Mutations in a minibinder directed at an anti-sigma factor antagonist

The target was an anti-sigma factor antagonist.

Target sequence: MFKSVNQQPRRSEERDGMDRGTVGSAQSGRLLVEVREEGLSAVVTPAGELDHHTADLLREPLEDCIERGFARLVVDCSRLEFCDSTGLNVLLGARLKAESVGGGVHLAGMLPVVARVFEITGAEAVFTVHDTLDAALRE

Starting binder sequence: SSEEEEEEERKLKRLMLETYEIMLENYIKKVRKGDEEAKEFSEEIMEMFEDQIRYLLEDEEEAEELIEKYREELEEVLSQ

A model of the two together, with the target as the first chain:
């Protein structure tokens, strides 16, 4: 699960470059990311698997929200089914970039399998994590 | 400016390294407390941290010294 983070860029590019119509329907590597505004917050909702193949689909919207000046980014993880070390890097990078401009990143609603990865790797110590989206939006 | 971009990148790498060290210390605490999955996957988890340390530190010797420090800490708690 956490293997070869530094070796994946070339392999990911190779696998991702195939027939998009057919490969896109293969889905185990698919990630859909929705963004909406909620008051002063941006809510970013990844649905599916966050890994080497899909990382940019989440990284780019998060960076865009930071550049647009949202003080608070909330990542709704309730549909995030898989997150490897590349996914952790995307989230960590977004947190640090948001904080550098006076903002912050909150995670909400993690499913048990992803929450366990965060727990055993110590990632829960470096993120603000909420049980629910509503709790993240109230803070 | 290219100079400003390089400075921002260096700052980000330092903050990322500090963040990974916090995560690593907390991972080691879970091993010390006897978390069975933390122990079971110790090699995979440590490899992830080592890869990040090597990426984030420019000096390879400094990176290997830091990795050795954490490897020693992990081995100590795994032997308890």
């Amino acid at each position: 699960m956490f293997k070869s983070v530094n070796q994946q860029p070339r392999r990911s590019e190779e696998r991702d470059g195939m027939d998009r119509g057919t490969v896109g329907s293969a889905q185990s590597g698919r990630l859909l990311v929705e963004v909406r505004e909620e008051g002063l917050s941006a809510v970013v909702t990844p649905a599916g698997e966050l890994d080497h193949h899909t990382a940019d689909l989440l990284r780019e919207p998060l960076e865009d929200c930071i550049e647009r000046g949202f003080a608070r980014l909330v990542v709704d993880c309730s549909r995030l089914e898989f997150c490897d070390s590349t996914g952790l890097n995307v989230l960590l990078g977004a947190r640090l970039k948001a904080e550098s401009v006076g903002g912050g990143v909150h995670l909400a609603g993690m499913l048990p399998v992803v929450a366990r990865v965060f727990e055993i790797t110590g990632a829960e110590a470096v993120f603000t994590v909420h049980d629910t989206l509503d709790a993240a939006l109230r803070e | 400016s290219s100079e400003e971009e390089e400075e921002e990148e260096r700052k980000l790498k330092r903050l990322m390294l500090e963040t990974y060290e916090i995560m690593l210390e907390n991972y080691i605490k879970k091993v010390r407390k006897g978390d069975e999955e933390a122990k079971e996957f110790s090699e995979e988890i440590m490899e992830m941290f080592e890869d990040q340390i090597r990426y984030l530190l420019e000096d390879e010797e400094e990176a290997e010294e830091l990795i050795e420090k954490y490897r020693e800490e992990l081995e100590e708690v795994l032997s308890q």

The structures and binding outcomes described here were all predicted by computation, and none was measured.

The first design placed glycine at the binder's Met16 and glutamate at Asp51. Met16, in the first helix, had packed against target Leu92 and Leu96, while Asp51, in the second, had grazed target Asn6. Predicted affinity was far lower than for the starting binder. Gly16 scarcely reached target Leu96, and Glu51 made no lasting contact. Glycine probably both removed hydrophobic packing and loosened the helix.

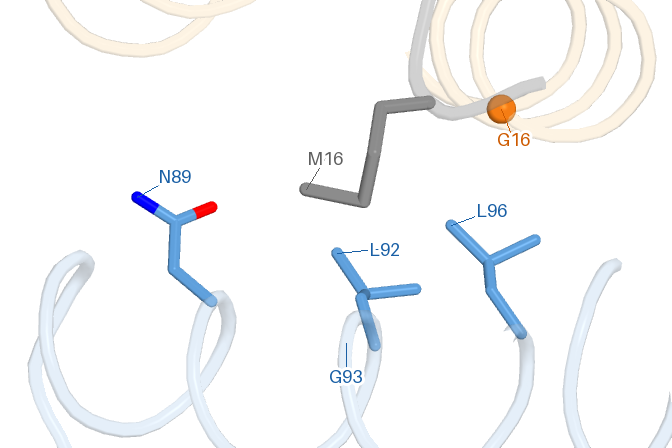
Glycine (orange) in place of Met16 (gray), with target Asn89, Leu92, Gly93 and Leu96 in blue. Throughout, dashed lines are the polar contacts of just the one model drawn; the description keeps to bonds found in a majority of the models.

Next came tryptophan in place of Leu15, which had rested on target Leu96, and leucine in place of Met23, which had lain against target Leu92, Gly122, Ala123 and Val126. This design scored far below the starting binder. It could not be placed reliably on the target, so a poor fit of the bulky indole or the branched leucine was only a conjecture.

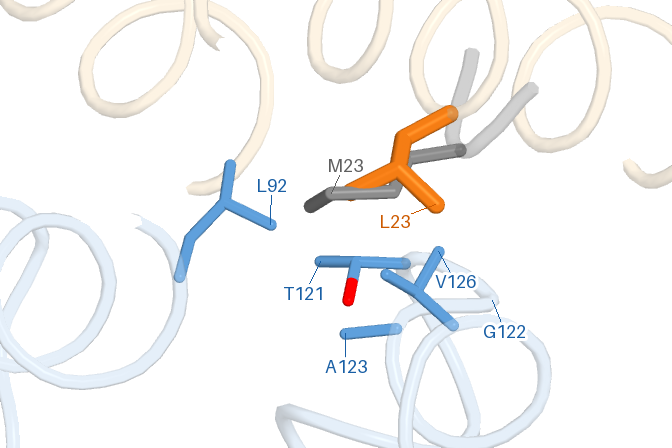
Leucine in place of Met23, with target Leu92, Gly122, Ala123 and Val126.

Phenylalanine in place of Tyr27 was paired with tryptophan in place of Ile45. Tyr27 had brushed target Ile120, Thr121 and Gly122, and Ile45 had packed against target Phe2 and Ile120. The predicted effect was negative relative to the starting binder. Phe27 met target Ile120, and Trp45 spread over target Val117, Ile120 and Thr121 but no longer packed against Phe2. The broader contact may not have repaid the cost of accommodating so large a ring.

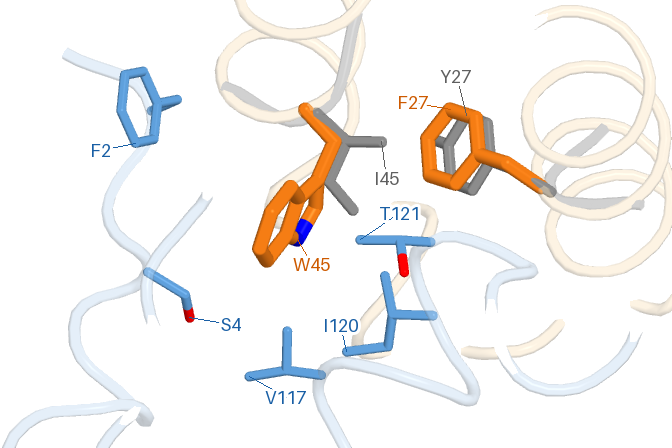
Tryptophan in place of Ile45 and phenylalanine in place of Tyr27, with target Phe2, Val117, Ile120 and Thr121.

Another design had arginine in place of Thr19 and glycine in place of Asp35. Thr19 had hydrogen-bonded to target Arg95 and touched target Val126; Asp35, in the loop between the helices, had formed a salt bridge with target Arg116. Predicted affinity was essentially unchanged, and the starting binder was retained. Arg19 lay along target Leu92, Leu96 and Val126, and binder Asn26 gained hydrogen bonds to the target. The lost salt bridge and repulsion between Arg19 and target Arg95 may have cancelled these gains.

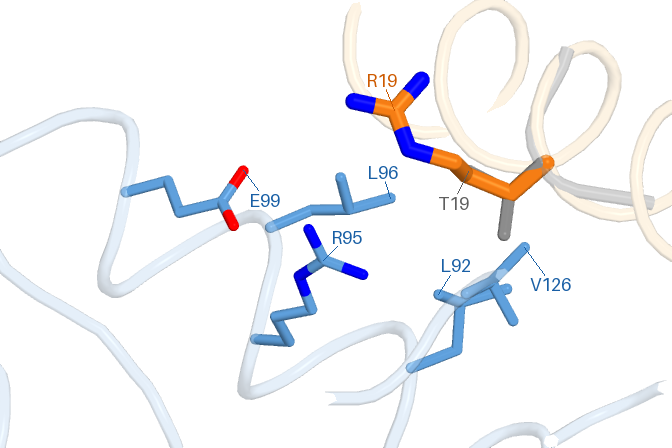
Arginine in place of Thr19, with target Leu92, Arg95, Leu96 and Val126.

Tyrosine was then tried in place of Met23, with leucine in place of Phe49. Met23 had sat between target Leu92 and Val126, whereas Phe49 had only skimmed target Thr121. Predicted binding was much weaker than for the starting binder. No dependable model of the complex emerged, although a rigid ring would plausibly fit badly where a flexible methionine had been.

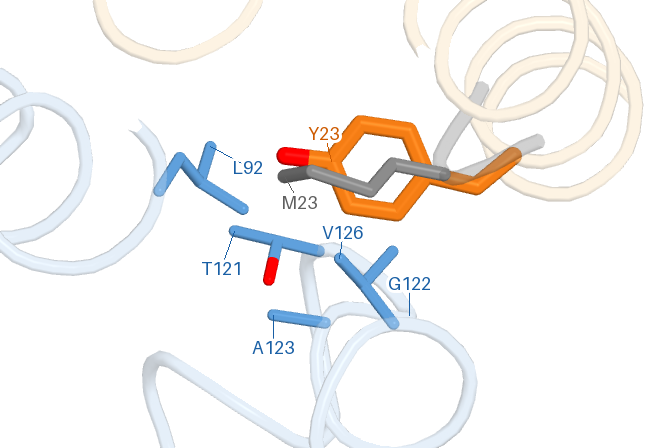
Tyrosine in place of Met23, with target Leu92, Gly122, Ala123 and Val126.

The following design put glutamine in place of Met23, on that same nonpolar patch, and histidine in place of Gln52, which had lightly touched target Asn89. It was expected to be a far weaker binder than the starting sequence. Its position on the target was uncertain. Glutamine resembles methionine in length, but burying its polar amide may have been costly.

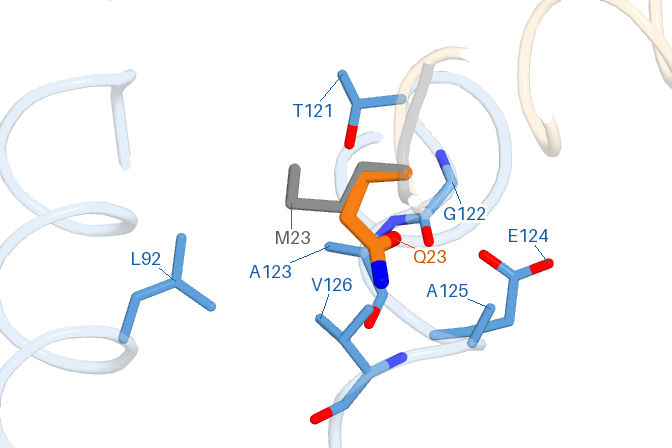
Glutamine in place of Met23, overlaid on the earlier design's pose, with target Leu92, Gly122, Ala123 and Val126.

Aspartate in place of Glu37 was combined with threonine in place of Asp51. Glu37, early in the second helix, had packed against target Arg116 and formed a salt bridge with it, and Asp51 had just reached target Asn6. Predicted affinity was higher, making this the best design so far. Asp37 kept the salt bridge and added packing against target Ile120, while Thr51 had no persistent partner. The shorter acid may have allowed a closer approach to this target helix.

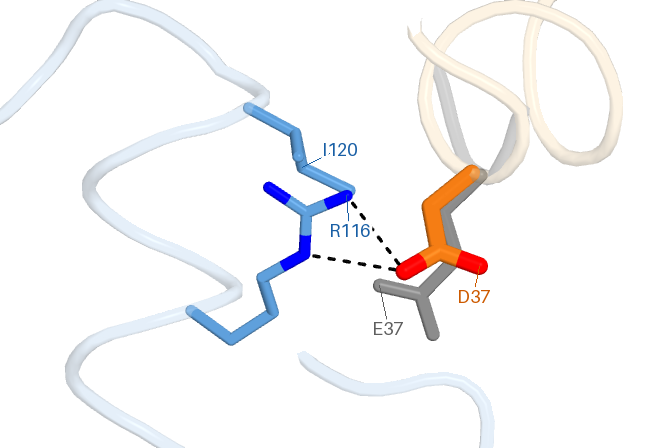
Aspartate in place of Glu37, with the earlier binder overlaid on the new pose, beside target Arg116 and Ile120.

On that background, alanine was put in place of Thr19, which had touched target Val126, and phenylalanine in place of Tyr27, which had grazed target Ile120 to Gly122. The design scored above its parent, and both mutations were carried forward. Ala19 packed against target Leu92 and Phe27 against target Thr121. Each mutation removed a hydroxyl, which probably suited these largely nonpolar surroundings. The result also suggested that Trp45 had been the liability in the earlier pairing with Phe27.

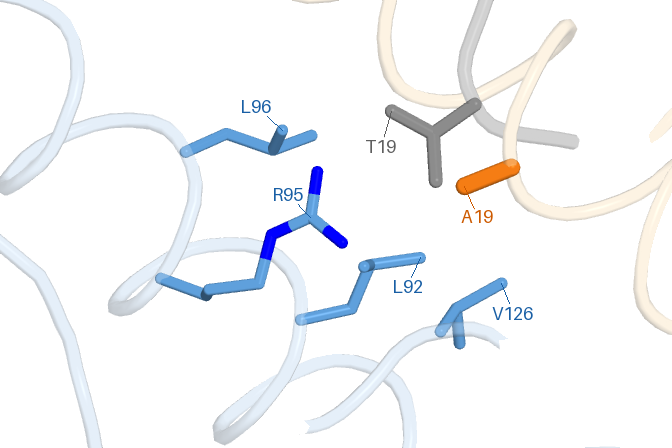
Alanine in place of Thr19, with target Leu92, Arg95, Leu96 and Val126.

Histidine in place of Asp37 came with alanine in place of Met48. Asp37 had engaged target Arg116 and Ile120, and Met48 had rested on target Phe2 and Ser85. The predicted effect was neutral, and neither mutation was kept. His37 preserved the packing and exchanged the salt bridge for a hydrogen bond to target Arg116, which may have been an adequate substitute. Ala48 hardly reached target Ser85, so a long side chain there appeared dispensable in this combination.

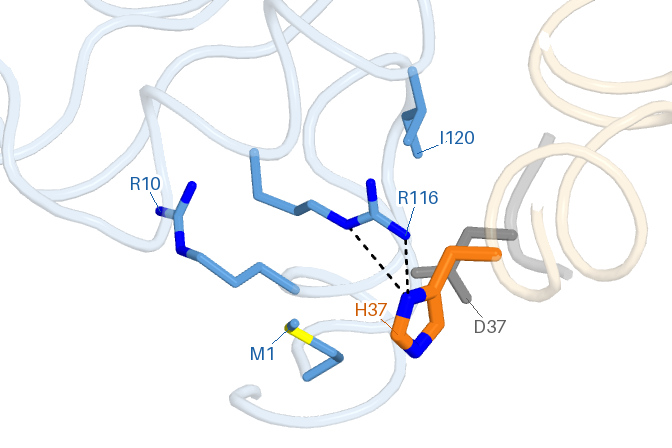
Histidine in place of Asp37, with target Met1, Arg10, Arg116 and Ile120.

The next mutations were tyrosine in place of Leu15, a neighbor of target Leu96, and threonine in place of Phe41, which had covered target Ser4 and Val5. Predicted binding was far weaker than for the best design so far. Tyr15 still met target Leu96, but Thr41 only brushed target Ile120, and binder Glu44 and Met48 lost their packing against target Met1 and Phe2, respectively. Removing the ring at position 41 probably loosened the hold on the target's N-terminus.

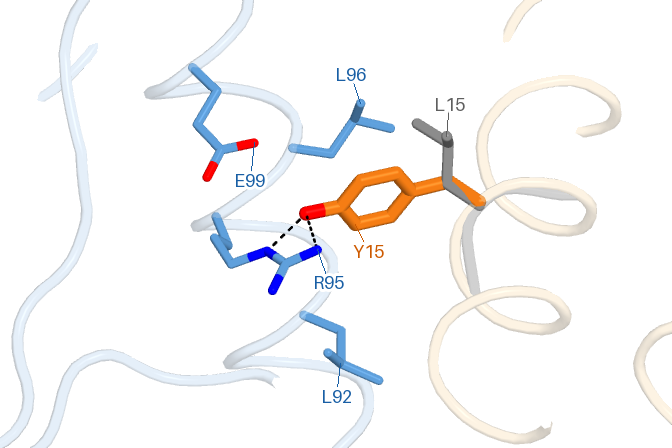
Tyrosine in place of Leu15, with the earlier binder overlaid on the new pose, beside target Leu92, Arg95, Leu96 and Glu99.

Serine in place of Ala19 and tyrosine in place of Phe49 each added a hydroxyl. Ala19 had packed against target Leu92, and Phe49 had made marginal contact with target Thr121. The design scored about level with the best design so far and was set aside. Ser19 kept its packing and hydrogen-bonded to target Arg95, while Tyr49 bonded to the backbone of target Thr121. These bonds may have done no more than replace bonds to water.

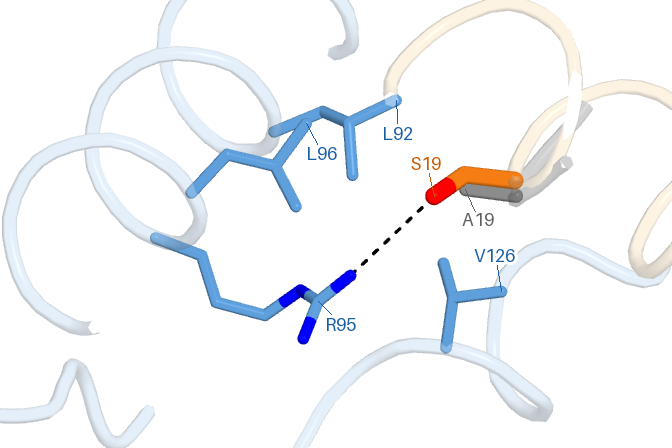
Serine in place of Ala19, with target Leu92, Arg95, Leu96 and Val126.

Lysine in place of Glu40 and aspartate in place of Thr51 altered two positions without stable target contacts. Predicted affinity stayed about the same, and the mutations were not adopted. Neither new residue engaged the target, although some packing against target Met1 and Val5 was lost elsewhere. Tolerance of the restored Asp51 hinted that the earlier gain had owed more to Asp37 than to Thr51.

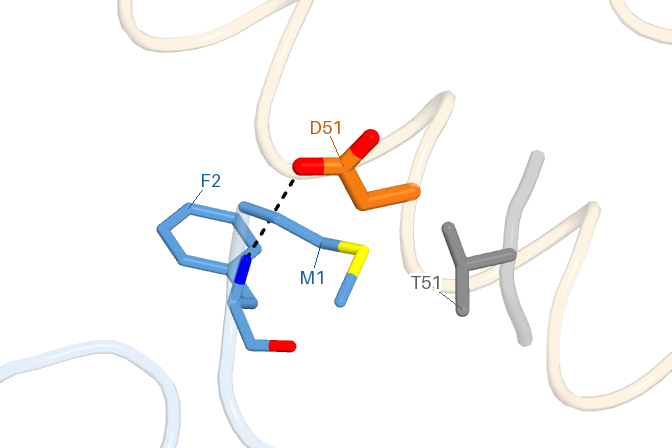
Aspartate in place of Thr51, with target Met1 and Phe2.

Asparagine in place of Glu44 was tested with valine in place of Ile45. Glu44 had packed against target Met1 and hydrogen-bonded to its backbone, and Ile45 had contacted target Ile120 and Thr121. This was expected to be a weaker binder than the best design so far. Asn44 had no steady partner, and Val45 retained only target Thr121. Both side chains were probably too short for their former roles, though their effects could not be separated.

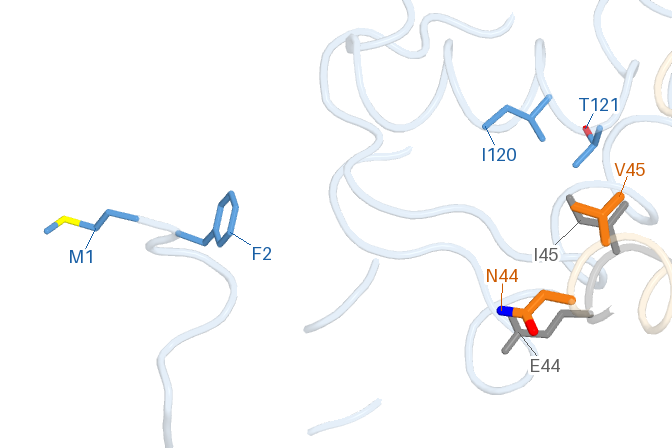
Valine in place of Ile45 and asparagine in place of Glu44, with target Met1, Phe2, Ile120 and Thr121.

A further design carried glutamine in place of Met16 and glutamate in place of Asp37. Met16 had lain on target Leu92 and Leu96, and Asp37 on target Arg116 and Ile120. It scored below the best design so far. Both new residues kept those contacts, including the salt bridge, and Gln16 added a hydrogen bond to target Asn89, so lost contacts did not explain the decline. An amide beside two leucines, the return of the longer acid, or both may have been responsible.

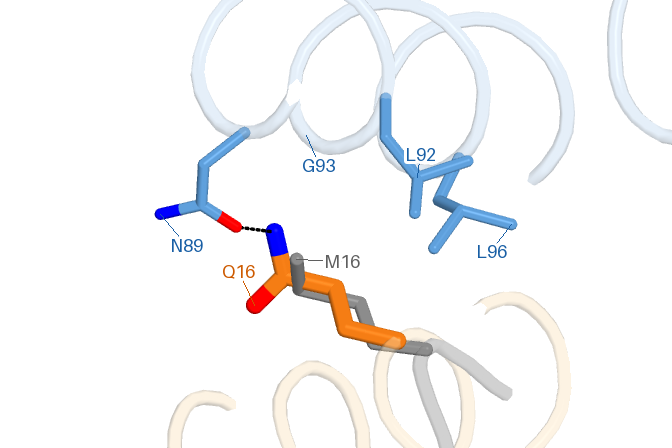
Glutamine in place of Met16, with target Asn89, Leu92, Gly93 and Leu96.

Phenylalanine in place of Leu12 was joined by leucine in place of Lys30. Leu12 had touched target Leu96 and Lys97; Lys30 had leaned on target Glu119 and formed a salt bridge with target Glu124. Predicted binding was stronger, and this became the best design so far. Phe12 kept the old contacts and extended over target Gly93, where the absence of a side chain presumably left room for a ring. Leu30 packed against target Glu119 and Ile120. Together, the added nonpolar contacts apparently outweighed the lost salt bridge.

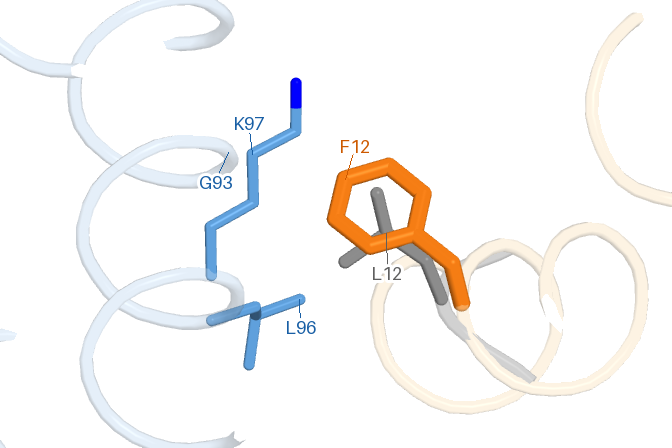
Phenylalanine in place of Leu12, with target Gly93, Leu96 and Lys97.

Tryptophan was next put in place of Asp35, and histidine in place of Phe49. Asp35 had paired with target Arg116 while lying near the like charge of target Glu119, and Phe49 had skimmed target Thr121. The predicted effect was strongly negative relative to the best design so far. Trp35 packed against target Glu119, which binder Leu30 no longer did, and His49 remained peripheral. Loss of the salt bridge had been tolerated in the Gly35 design, so bulk in the loop or a more polar ring at position 49 may have mattered more.

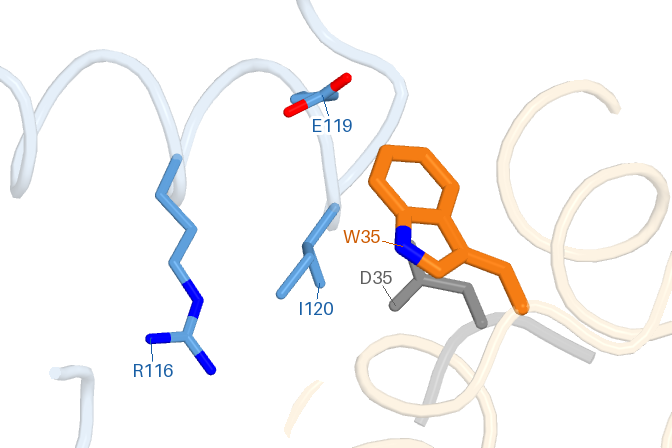
Tryptophan in place of Asp35, with target Arg116, Glu119 and Ile120.

Isoleucine in place of Asn26 accompanied aspartate in place of Met48. Asn26 had lightly contacted target Gly122 and Ala125, and Met48 had packed against target Ser85 and Thr121. Predicted affinity was much lower than for the best design so far. No trustworthy binding arrangement was obtained. Since alanine had been tolerated at position 48, a partly buried charge seemed a likelier cause than lost bulk, although Ile26 could also have contributed.

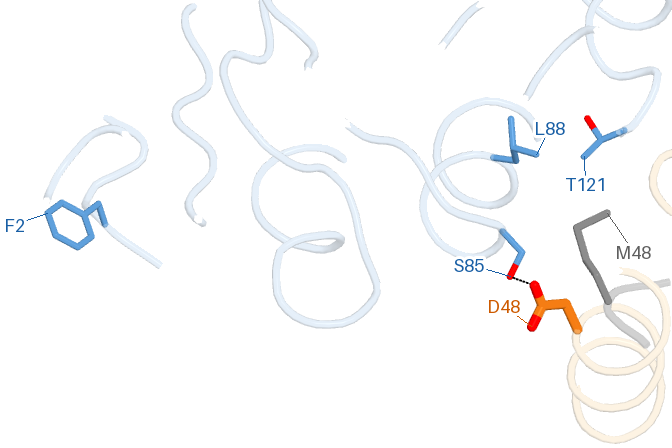
Aspartate in place of Met48, with target Phe2, Ser85, Leu88 and Thr121.

Aspartate in place of Met16 was paired with valine in place of Phe41. Met16 had covered target Leu92, Gly93 and Leu96, and Phe41 had covered target Met1, Ser4 and Val5. The design scored far below the best design so far. Asp16 retained only target Leu96, Val41 made only glancing contacts, and binder Phe12 and Leu15 lost some of their earlier packing. A charge against the leucines and a smaller side chain at the target's N-terminus probably unsettled both helices' contacts.

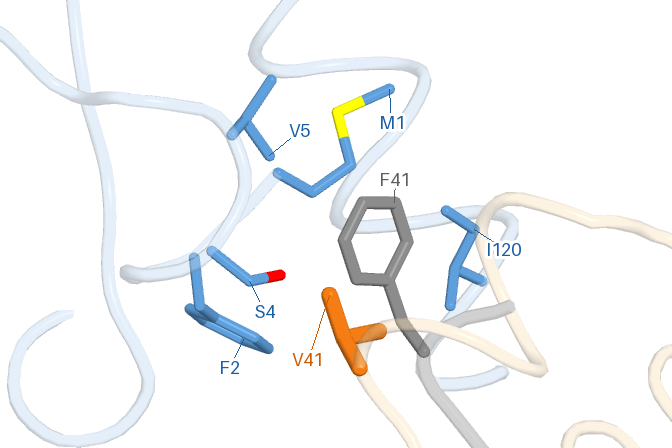
Valine in place of Phe41, with target Met1, Phe2, Ser4, Val5 and Ile120.

The best design overall carried Phe12, Ala19, Phe27, Leu30, Asp37 and Thr51, and was expected to be a much stronger binder than the starting sequence. Its interface was predicted with confidence.

Final binder sequence: SSEEEEEEERKFKRLMLEAYEIMLENFIKLVRKGDEDAKEFSEEIMEMFETQIRYLLEDEEEAEELIEKYREELEEVLSQ

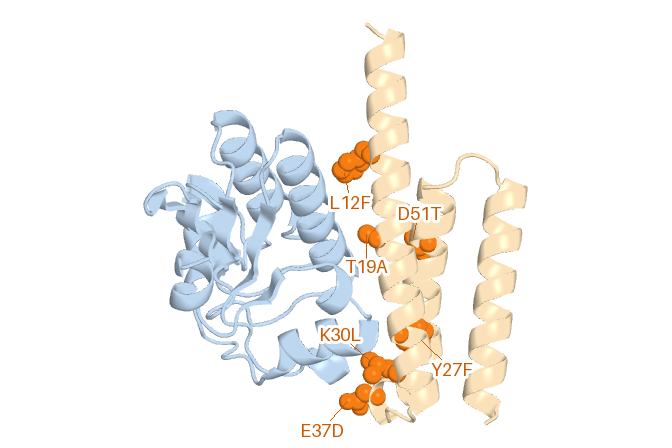
The final complex, with the target in pale blue, the binder in pale orange and the side chains that differ from the start as orange spheres.

Overall, the predictions favored a nonpolar face on the binder's first helix. Phe12, Leu15, Met16 and a small residue at position 19 covered the target surface around Leu92 and Leu96, with binder Tyr20 hydrogen-bonding to target Asn89. Binder Ile22 and Met23 met target Val126, and Leu30 met target Ile120. In the loop and second helix, the favored design set Asp35 and Asp37 against target Arg116, aromatic Phe41 and long Glu44 against the target's N-terminus, and Ile45 and Met48 against target Thr121.

The predictions disfavored designs with glycine or polar residues at binder position 16, any tested replacement of Met23, smaller residues at 41, 44 and 45, tryptophan at 35 or 45, or aspartate at 48. Because mutations came in pairs, these individual preferences remained inferences. Extra hydrogen bonds brought no evident predicted gain, whereas closely fitting nonpolar side chains and a short acid beside target Arg116 accompanied higher predicted affinity.